Antibody Fv variants against an AraC family transcriptional regulator

The starting design is an antibody Fv, one heavy and one light variable domain, and the model finds no reliable way to seat it on its target, an AraC family transcriptional regulator from Enterobacteriaceae. All structures and binding effects here are model predictions, and experiments might show something different.

Target sequence: SPEAIKNSLAVAFLTKIIYQWICLMHAVGKKDPQRRQIEKLIATLHASLQQRWSVADMAATIPCSEAWLRRLFLRYTGKTPKEYYLNARLDLALSLLKQ

Starting design: VH: EVQLQQSGPELVKPGASVKVSCKASGYTFIVHYMYWVKQSHGKSLEWIGYIDPDTGYTSYNQKFKGKATLTVDKSSSTAFMHLNSLTSEDSAVYYCARDSSPGPVDMYYWGQGTSVTVSS VL: DIVLTQSPASLAVSLGQRATISCKASQSLQKKNDYFLNWYQQKPGQPPKLLIYAADKLASAIPARFSGSGSGTDFTLNIHPVQEEDAATYYCQQEYPKPYTFGGGTKLEIK

A model of the two together, with the target as the first chain:
Amino acid sequence: SPEAIKNSLAVAFLTKIIYQWICLMHAVGKKDPQRRQIEKLIATLHASLQQRWSVADMAATIPCSEAWLRRLFLRYTGKTPKEYYLNARLDLALSLLKQ
Amino acid sequence: EVQLQQSGPELVKPGASVKVSCKASGYTFIVHYMYWVKQSHGKSLEWIGYIDPDTGYTSYNQKFKGKATLTVDKSSSTAFMHLNSLTSEDSAVYYCARDSSPGPVDMYYWGQGTSVTVSS
Amino acid sequence: DIVLTQSPASLAVSLGQRATISCKASQSLQKKNDYFLNWYQQKPGQPPKLLIYAADKLASAIPARFSGSGSGTDFTLNIHPVQEEDAATYYCQQEYPKPYTFGGGTKLEIK
């Protein structure tokens, strides 16, 4: 049926886009492992913003010292880990109030 | 403008306790760590530890565990350092300091210092 | 704990000349191209004032006559040309492994 064909094409298209995105992320990680580490931590934080995170908890995830974490966050986000995290929690809270 | 206003001088007897305050203004209190530093007369500076005002998380120099306790009062934007069981070795000037965010320095803005004198 | 050894303990320098202060760390304060060594100035009755961070970066509003250099375990603060207001005690400070530690200080006098 035409509907089944459209659904199959949509799945193939999405699969291709997902695969290309995975390849890009892998290549970025190989060129800049520090950025990859920070992006992975950021993804973890966004997945669990309702949990309370200390900067010590964030540093332990990598693991690294808090001083190193601060340097990495400033380099790749322009914010300290604490500032980044509080902004992310604020953005989540605002998004929930609009729904 | 960031300001850290510390409580006044303390003259106390051995064995007593003291609580030094550091009132913050000019910034959002919970976004920045508060550091504490000791300076004994004629000696260098010693890092005591820090507190995250948002969560209450503390990290101490092992030398000061059991001696110093760091707390905050979010409603008054004030950090506190409690020193117990005072001896003459605790006589010093104590500073609070804030990080330089968005810069990388942990101890950038300093309070004026609080002199604690333990008299025999 | 990381020990920071400053030398000299004191020095007297004429106006307009160069003051050079050394700070040696008991272990490296470098991770890749990042340095975790700061310099502070302290005048009597005042809190410390940040001069240099990350070994060689000038803090905000600090005059360019202050400069830092070094890597690994060996770091240097230079003041050139020395002015009267530079009479103070100078401390190096590391902020990589906890506990953060300070050097013993170097007292600069203008002769």

Numbering is sequential along each chain and follows no antibody scheme. Binder residues are labelled heavy or light. Each variant is made from, and compared with, the best design so far, called the parent.

Variant heavy Y33D + heavy P102R + heavy G103L, set against the target, shows a large predicted gain in affinity. The Fv now settles into a defined pose. Heavy D33, in CDR-H1, forms a salt bridge with target R70, while heavy R102 and L103, in CDR-H3, only graze target L74. An acid facing an arginine is a plausible anchor, though its share of the gain cannot be separated out. This variant becomes the parent.

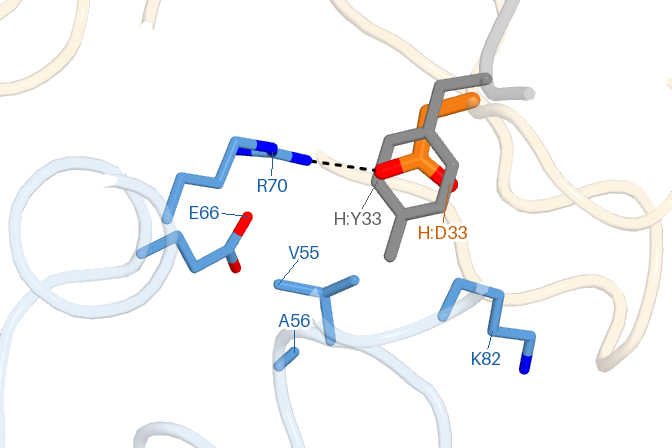
Heavy Y33D near target E66, R70 and K82, with the old side chain gray, the new one orange and target residues blue. Throughout, dashed lines are the polar contacts of just the one model drawn; the text goes by what most predictions agree on, which may be fewer bonds.

With heavy D106A + light D34N, predicted affinity is diminished versus the parent. Heavy D106, in CDR-H3, lies against target R70 and pairs with its charge, and alanine does neither. In CDR-L1, light N34 still rests on target W68 but gives up the aspartate's salt bridges to target R71 and R75. Heavy D99 takes over from heavy D33 at target R70, and heavy S101 loses its hydrogen bond to target E83. Removing acids from this arginine-rich surface is the likely cost. The parent stays.

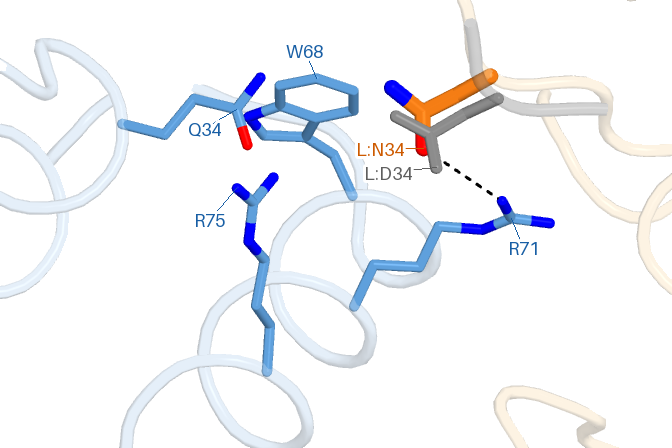
Light D34N beside target W68, R71 and R75.

For heavy Y50L + heavy D52G + heavy D99E + heavy R102K, predicted affinity is far lower, and no dependable pose remains. In the parent's CDR-H2, heavy Y50 leans on target E66 and hydrogen bonds to it, and heavy D52 pairs with target K82. Leucine has no hydroxyl and glycine no charge. These losses are likelier causes than the conservative CDR-H3 changes, whose original residues only skim target T80 and L74. The variant is dropped.

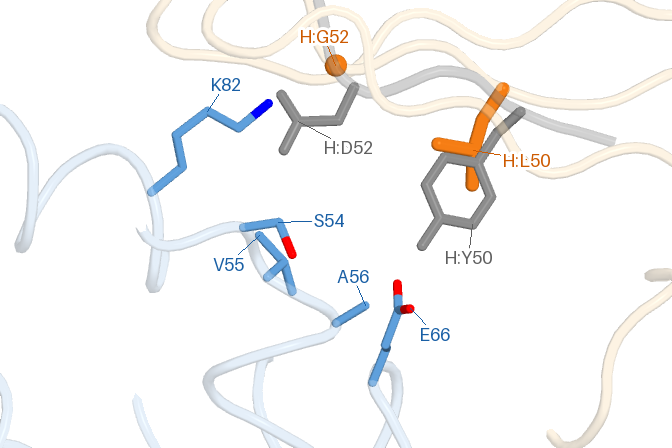
Heavy D52G and heavy Y50L near target S54, E66 and K82.

Variant heavy D99G + light D34E brings a predicted gain in affinity. Heavy D99 only brushes target T80, and glycine makes no lasting contact. Light E34 keeps the aspartate's contact with target W68 and its salt bridges to target R71 and R75, while heavy S101 loses its bond to target E83. The contacts do not explain the gain. Both changes are carried forward.

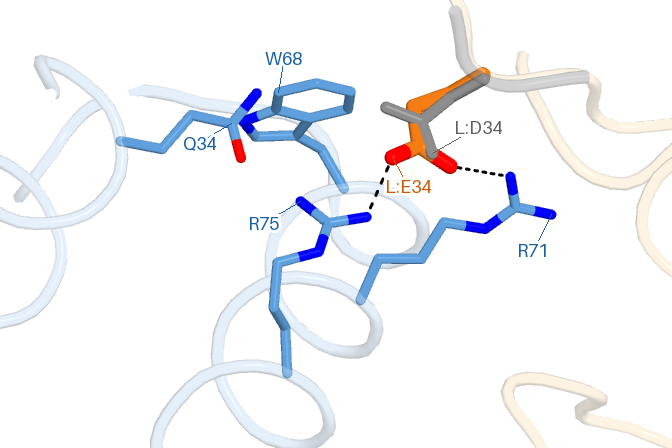
Light D34E beside target W68, R71 and R75.

The status of heavy D33G + heavy Y35L + light Y35H + light A54H is a predicted affinity far below the parent's. The model can no longer place the Fv with confidence. The heavy changes remove the D33 salt bridge and the Y35 hydrogen bond to target R70. The light changes disturb the surroundings of target R71, which light Y35 holds through a backbone hydrogen bond and light A54 just reaches. Disrupting the partners of these neighbouring arginines together is probably too much. None of the changes is kept.

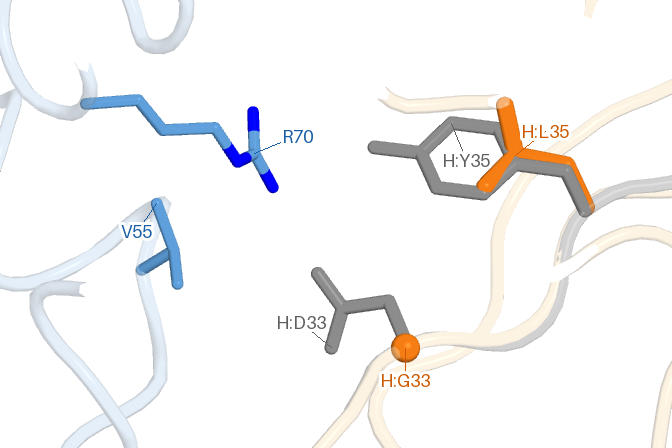
Heavy D33G and heavy Y35L near target V55 and R70, with the variant laid onto the parent's pose.

Heavy Y50N + heavy P104L + light Y35L puts predicted affinity far lower. Asparagine at heavy 50 no longer reaches target E66, and heavy D33 now sits close to that glutamate, acid against acid. Light L35 loses the backbone bond to target R71. In CDR-H3, heavy L104 retains the proline's contacts with target R71 and L74 and adds target R70, though it may give up some of the loop's rigidity. The extra contact evidently does not offset the losses, and the parent stands.

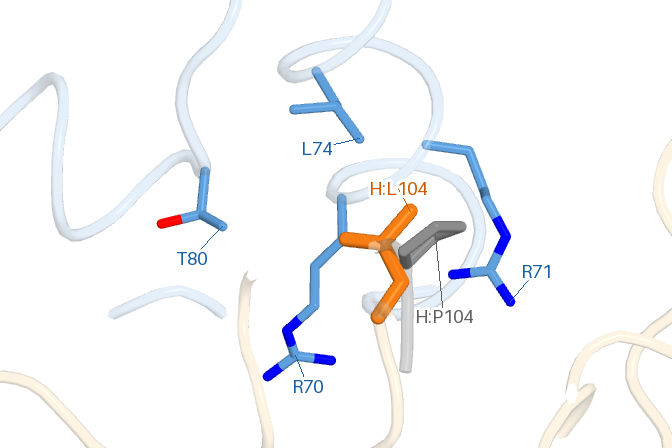
Heavy P104L among target R70, R71, L74 and T80.

Variant heavy V31S + light E34D + light D56S + light P97D gives a predicted gain in affinity. In CDR-H1, heavy V31 presses on target E83 and L86, whereas serine touches them only lightly. Heavy H32 now settles against target E83, and heavy S101 regains its hydrogen bond there, so the smaller residue may make room for its neighbours. Light 34 returns to aspartate, keeping target W68 and the salt bridge to R75 but not the one to R71. Light 56 and 97 make no stable contact before or after. No one change can be credited, and the whole set passes into the new parent.

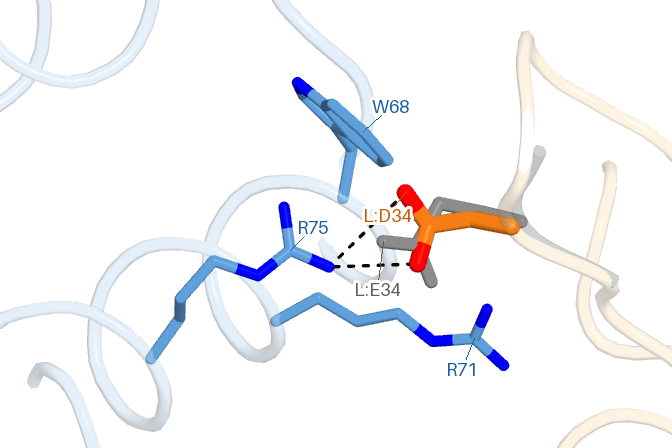
Light E34D beside target W68, R71 and R75.

With heavy S31V + light Y35D, predicted affinity falls below the parent's. Valine again presses on target E83 and L86, and heavy H32 again loses its place against E83, which fits the idea of crowding. Light D35 preserves the backbone bond to target R71, although losing the aromatic ring may carry its own cost. Neither change is kept.

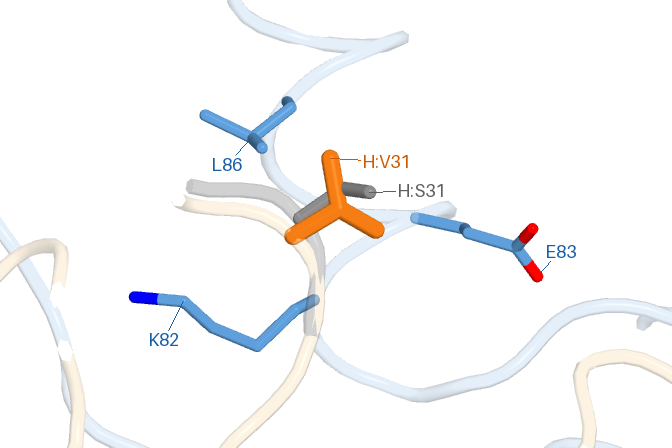
Heavy S31V near target K82, E83 and L86.

For heavy V105P + light K31R + light D34E, predicted affinity is similar to the parent's. Heavy V105 makes no steady contact, but with proline there, heavy 103, 104 and 105 form backbone hydrogen bonds with target R70. Heavy H32 also gains a hydrogen bond to target E83. Light R31 lies on target W68 as the lysine does, and light E34 pairs with target R71 in place of R75. The added bonds bring no clear predicted benefit, so the parent is retained.

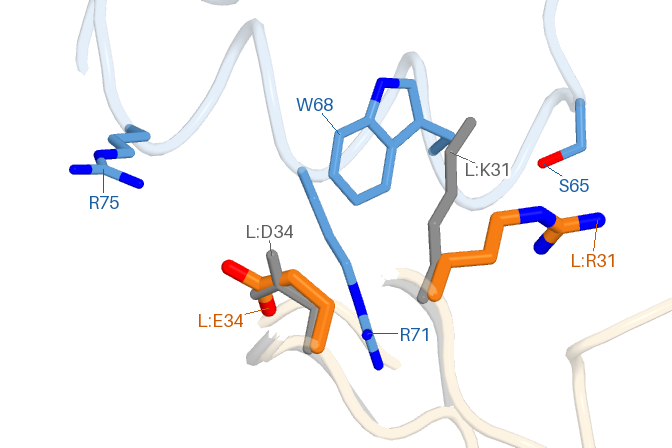
Light D34E and light K31R near target W68, R71 and R75.

Variant heavy I30L + light K31H + light F36M + light A54F shows a large predicted loss in affinity. Light F36, in CDR-L1, fits against target A67, W68 and R71, while methionine reaches only A67. The light D34 salt bridge to target R75 and the light Y35 bond to target R71 also disappear, suggesting that the flat ring helps position the loop. Heavy L30 has a looser hold on target L86 than isoleucine does. Light H31 stays on target W68, joined by light K32, and light F54 meets target R71, but these do not compensate. The variant is set aside.

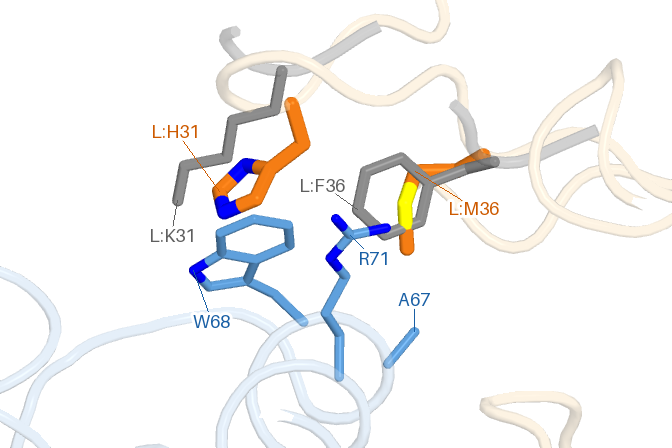
Light F36M and light K31H near target A67, W68 and R71.

Under heavy S31V + heavy S100N + light K31R, predicted affinity is diminished. Heavy 100 still only skims target T80, and light 31 still rests on target W68. Valine at heavy 31 contacts target E83, which loses heavy H32 and S101 as partners. Heavy R102 gains a salt bridge to target E83 and a hydrogen bond to the backbone of target G78, apparently a poor exchange. The parent remains.

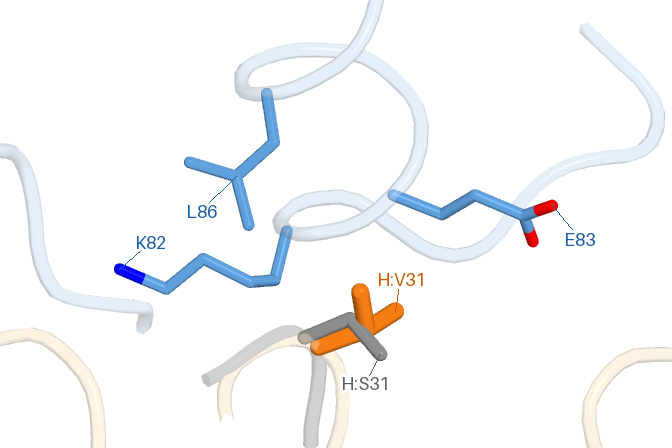
Heavy S31V beside target K82, E83 and L86.

Heavy Y50W + heavy T55S + light K32R + light D34L leaves predicted affinity far lower, with no trustworthy pose. Tryptophan is bulkier than the tyrosine that meets target E66 and lacks its hydroxyl. Serine lacks the methyl of heavy T55, which sits against target R52 and S54. Leucine at light 34 cannot pair with target R75, while light K32 has only a marginal contact with target Q34 to lose. Several losses may add up here, and the variant is discarded.

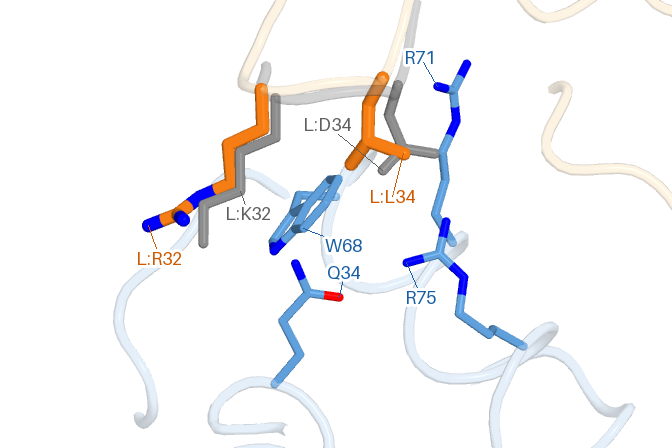
Light D34L and light K32R near target Q34, W68 and R75, with the variant laid onto the parent's pose.

Variant heavy Y57R + heavy S101G + heavy R102D + heavy P104L comes with a large predicted loss in affinity. Heavy R57, in CDR-H2, keeps the tyrosine's contacts with target S54 and A56 and adds a salt bridge to target D57. Heavy L104 again extends to target R70, heavy D102 still only grazes target L74, and light D34 gains contact with target R71. However, glycine at heavy 101 cannot make the serine's bond to target E83. Heavy H32 slips off E83, heavy Y50 stops resting on target E66, and heavy D33 nears E66's like charge. A more flexible CDR-H3 may be unsettling the wider interface. The parent is unchanged.

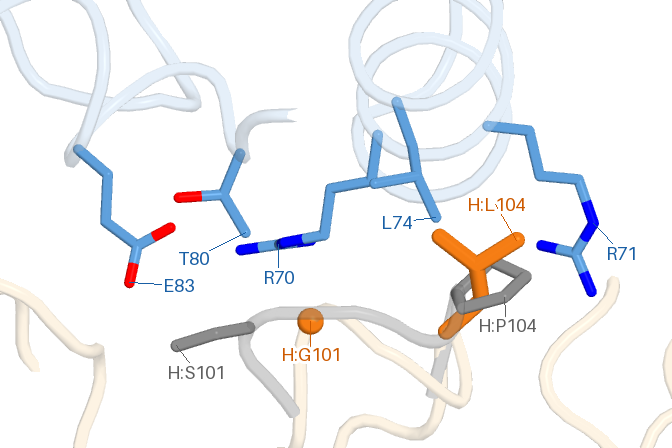
Heavy P104L and heavy S101G near target R70, R71, L74 and E83.

With heavy Y57V + heavy P104S, predicted affinity drops relative to the parent. Valine keeps target S54 but no longer reaches A56, and serine loses the proline's contacts with target R71 and L74. Both changes offer the target less nonpolar surface, which probably accounts for the result. Neither is adopted.

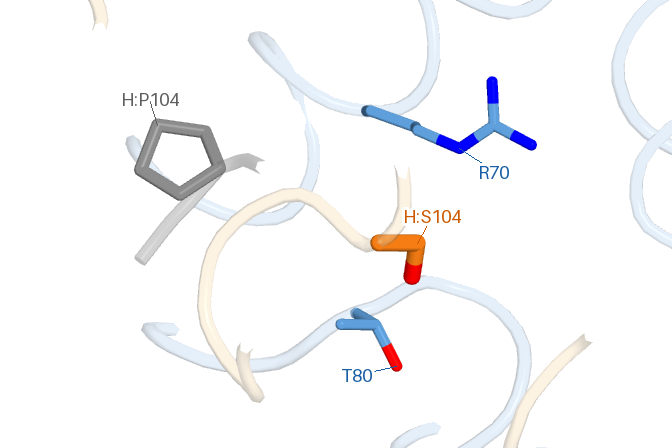
Heavy P104S near target R70 and T80, with the parent laid onto the variant's pose.

For heavy S31V + heavy R102S + heavy L103E + light Y35D, predicted affinity is lower. Valine returns to target E83 and L86, and heavy H32 once more leaves E83. Heavy 102 and 103 stay at the fringe of target L74. Light D35 keeps the backbone bond to target R71 and light K32 gains target W68, but light D34 loses its salt bridge to target R75. The recurring loss at heavy H32 casts suspicion on the valine, though it is never tested alone. The parent stays.

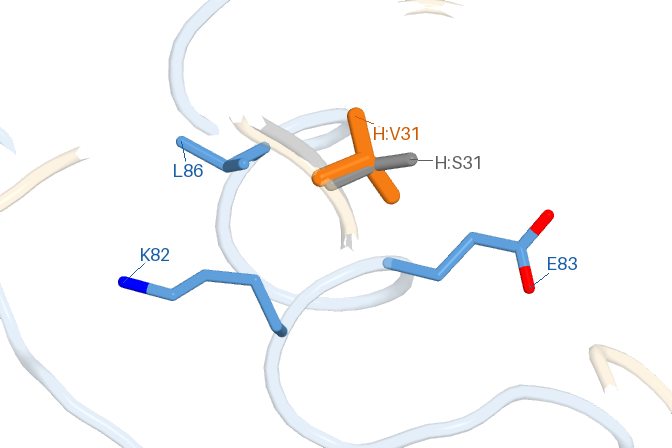
Heavy S31V next to target K82, E83 and L86.

Variant heavy Y50G + heavy R102W + light D34E + light Y100F shows a predicted loss in affinity. Glycine gives up the tyrosine's hold on target E66, and heavy D33 again ends up near that acid, a likely repulsion. Heavy W102 hardly meets target L74 despite its size. Light E34 stays on target W68 and switches from target R75 to R71, and light F100, in CDR-L3, loses a faint contact with target A67. The variant is not kept.

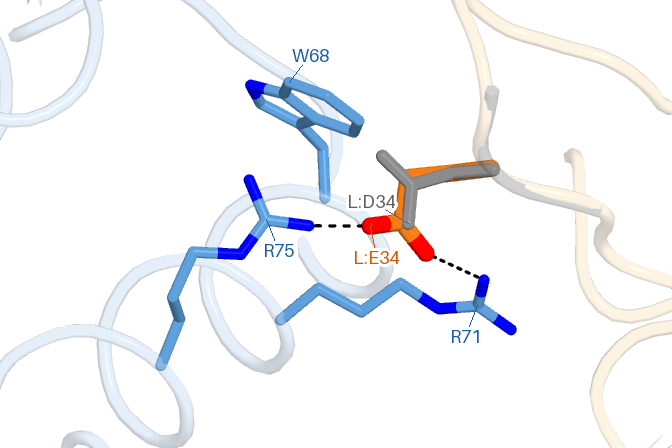
Light D34E next to target W68, R71 and R75.

With light K31R + light K32A, predicted affinity holds at about the parent's level. Arginine, like lysine, can lay a long, positively tipped side chain against the ring of target W68. Alanine gives up only a glancing contact with target Q34, and heavy D54 loses a backbone bond to target R52. Both changes appear tolerated, but without a gain the parent is retained.

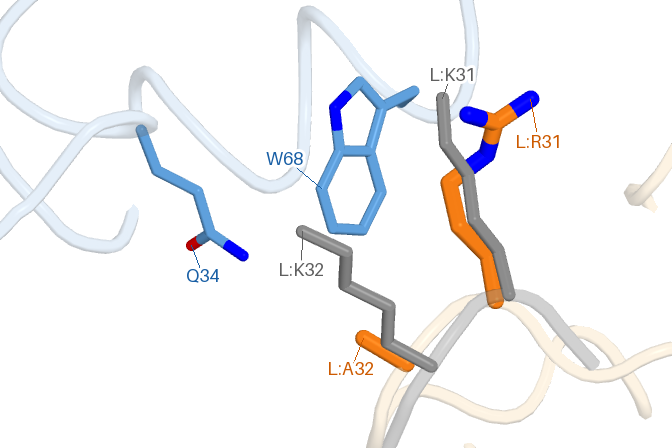
Light K31R and light K32A near target Q34 and W68.

For heavy D52T + heavy S101R + heavy R102K, predicted affinity is far lower, and the Fv adopts a different pose. Heavy 52 trades target S54 and its salt bridge with K82 for contact with target P33. Heavy R101 leaves target E83 for a backbone bond with W68, and heavy K102 moves from target L74 to a backbone bond with S65. Losing the acid and enlarging the serine may together disfavor the original seating. The variant is dropped.

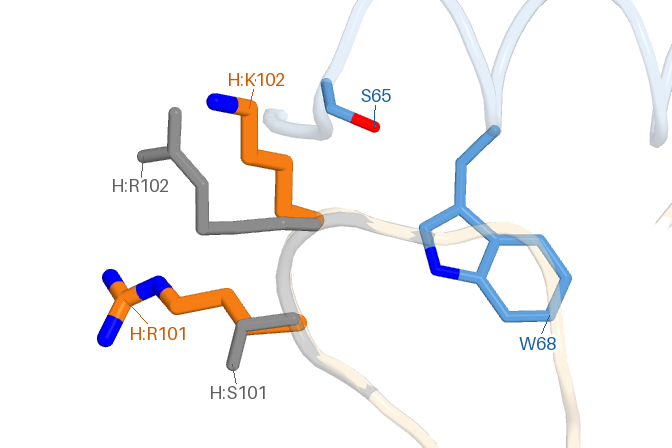
Heavy S101R and heavy R102K near target S65 and W68, with the parent laid onto the variant's pose.

The best design overall carries heavy V31S + heavy Y33D + heavy D99G + heavy P102R + heavy G103L + light D56S + light P97D, with light 34 back at its original aspartate. It has a confidently modelled interface and a predicted affinity far above that of the start.

Final design: VH: EVQLQQSGPELVKPGASVKVSCKASGYTFISHDMYWVKQSHGKSLEWIGYIDPDTGYTSYNQKFKGKATLTVDKSSSTAFMHLNSLTSEDSAVYYCARGSSRLPVDMYYWGQGTSVTVSS VL: DIVLTQSPASLAVSLGQRATISCKASQSLQKKNDYFLNWYQQKPGQPPKLLIYAASKLASAIPARFSGSGSGTDFTLNIHPVQEEDAATYYCQQEYDKPYTFGGGTKLEIK

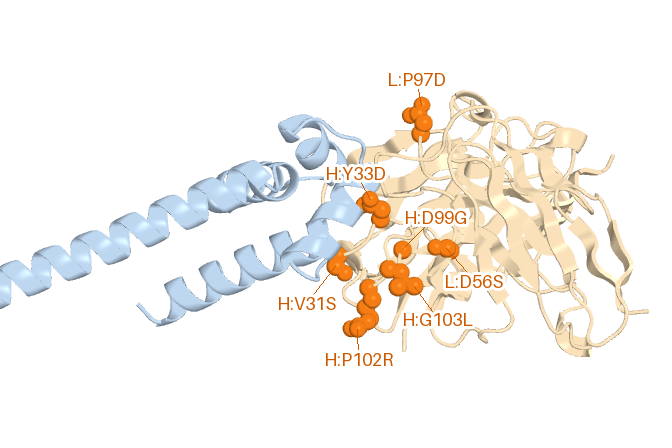
The whole final complex, with the target pale blue, the binder pale orange and side chains that differ from the start as orange spheres.

The predictions favor a binder that meets this target's basic residues with acids: heavy D52 and D54 at target K82, heavy D106 at target R70, and either aspartate or glutamate at light 34, facing target R71 and R75. Heavy D33 arrives with the first defined pose and pairs with target R70 in earlier parents, though that pairing is not among the final design's main contacts. Target E66 takes a hydrogen bond from heavy Y50 and a salt bridge from light K98. Target E83 is best met by heavy H32 and S101, with a small serine at heavy 31.

Shape matters alongside charge. The predictions favor an aromatic ring at light 36 against target A67, W68 and R71, tyrosine at light 35 beside it, and proline at heavy 104 on target R71 and L74. They also favor heavy I30 on target L86, and heavy T55 and Y57 along target R52, S54 and A56. Light 31 accepts lysine or arginine over target W68, and light 32 tolerates alanine.

Since changes always come in groups, the cautions rest on recurring patterns. The predictions disfavor replacing heavy Y50 or P104, removing the acid at heavy 52 or light 34, and restoring valine at heavy 31. They also give little reward for new contacts gained at the expense of the established ones around target E66, E83 and the arginines.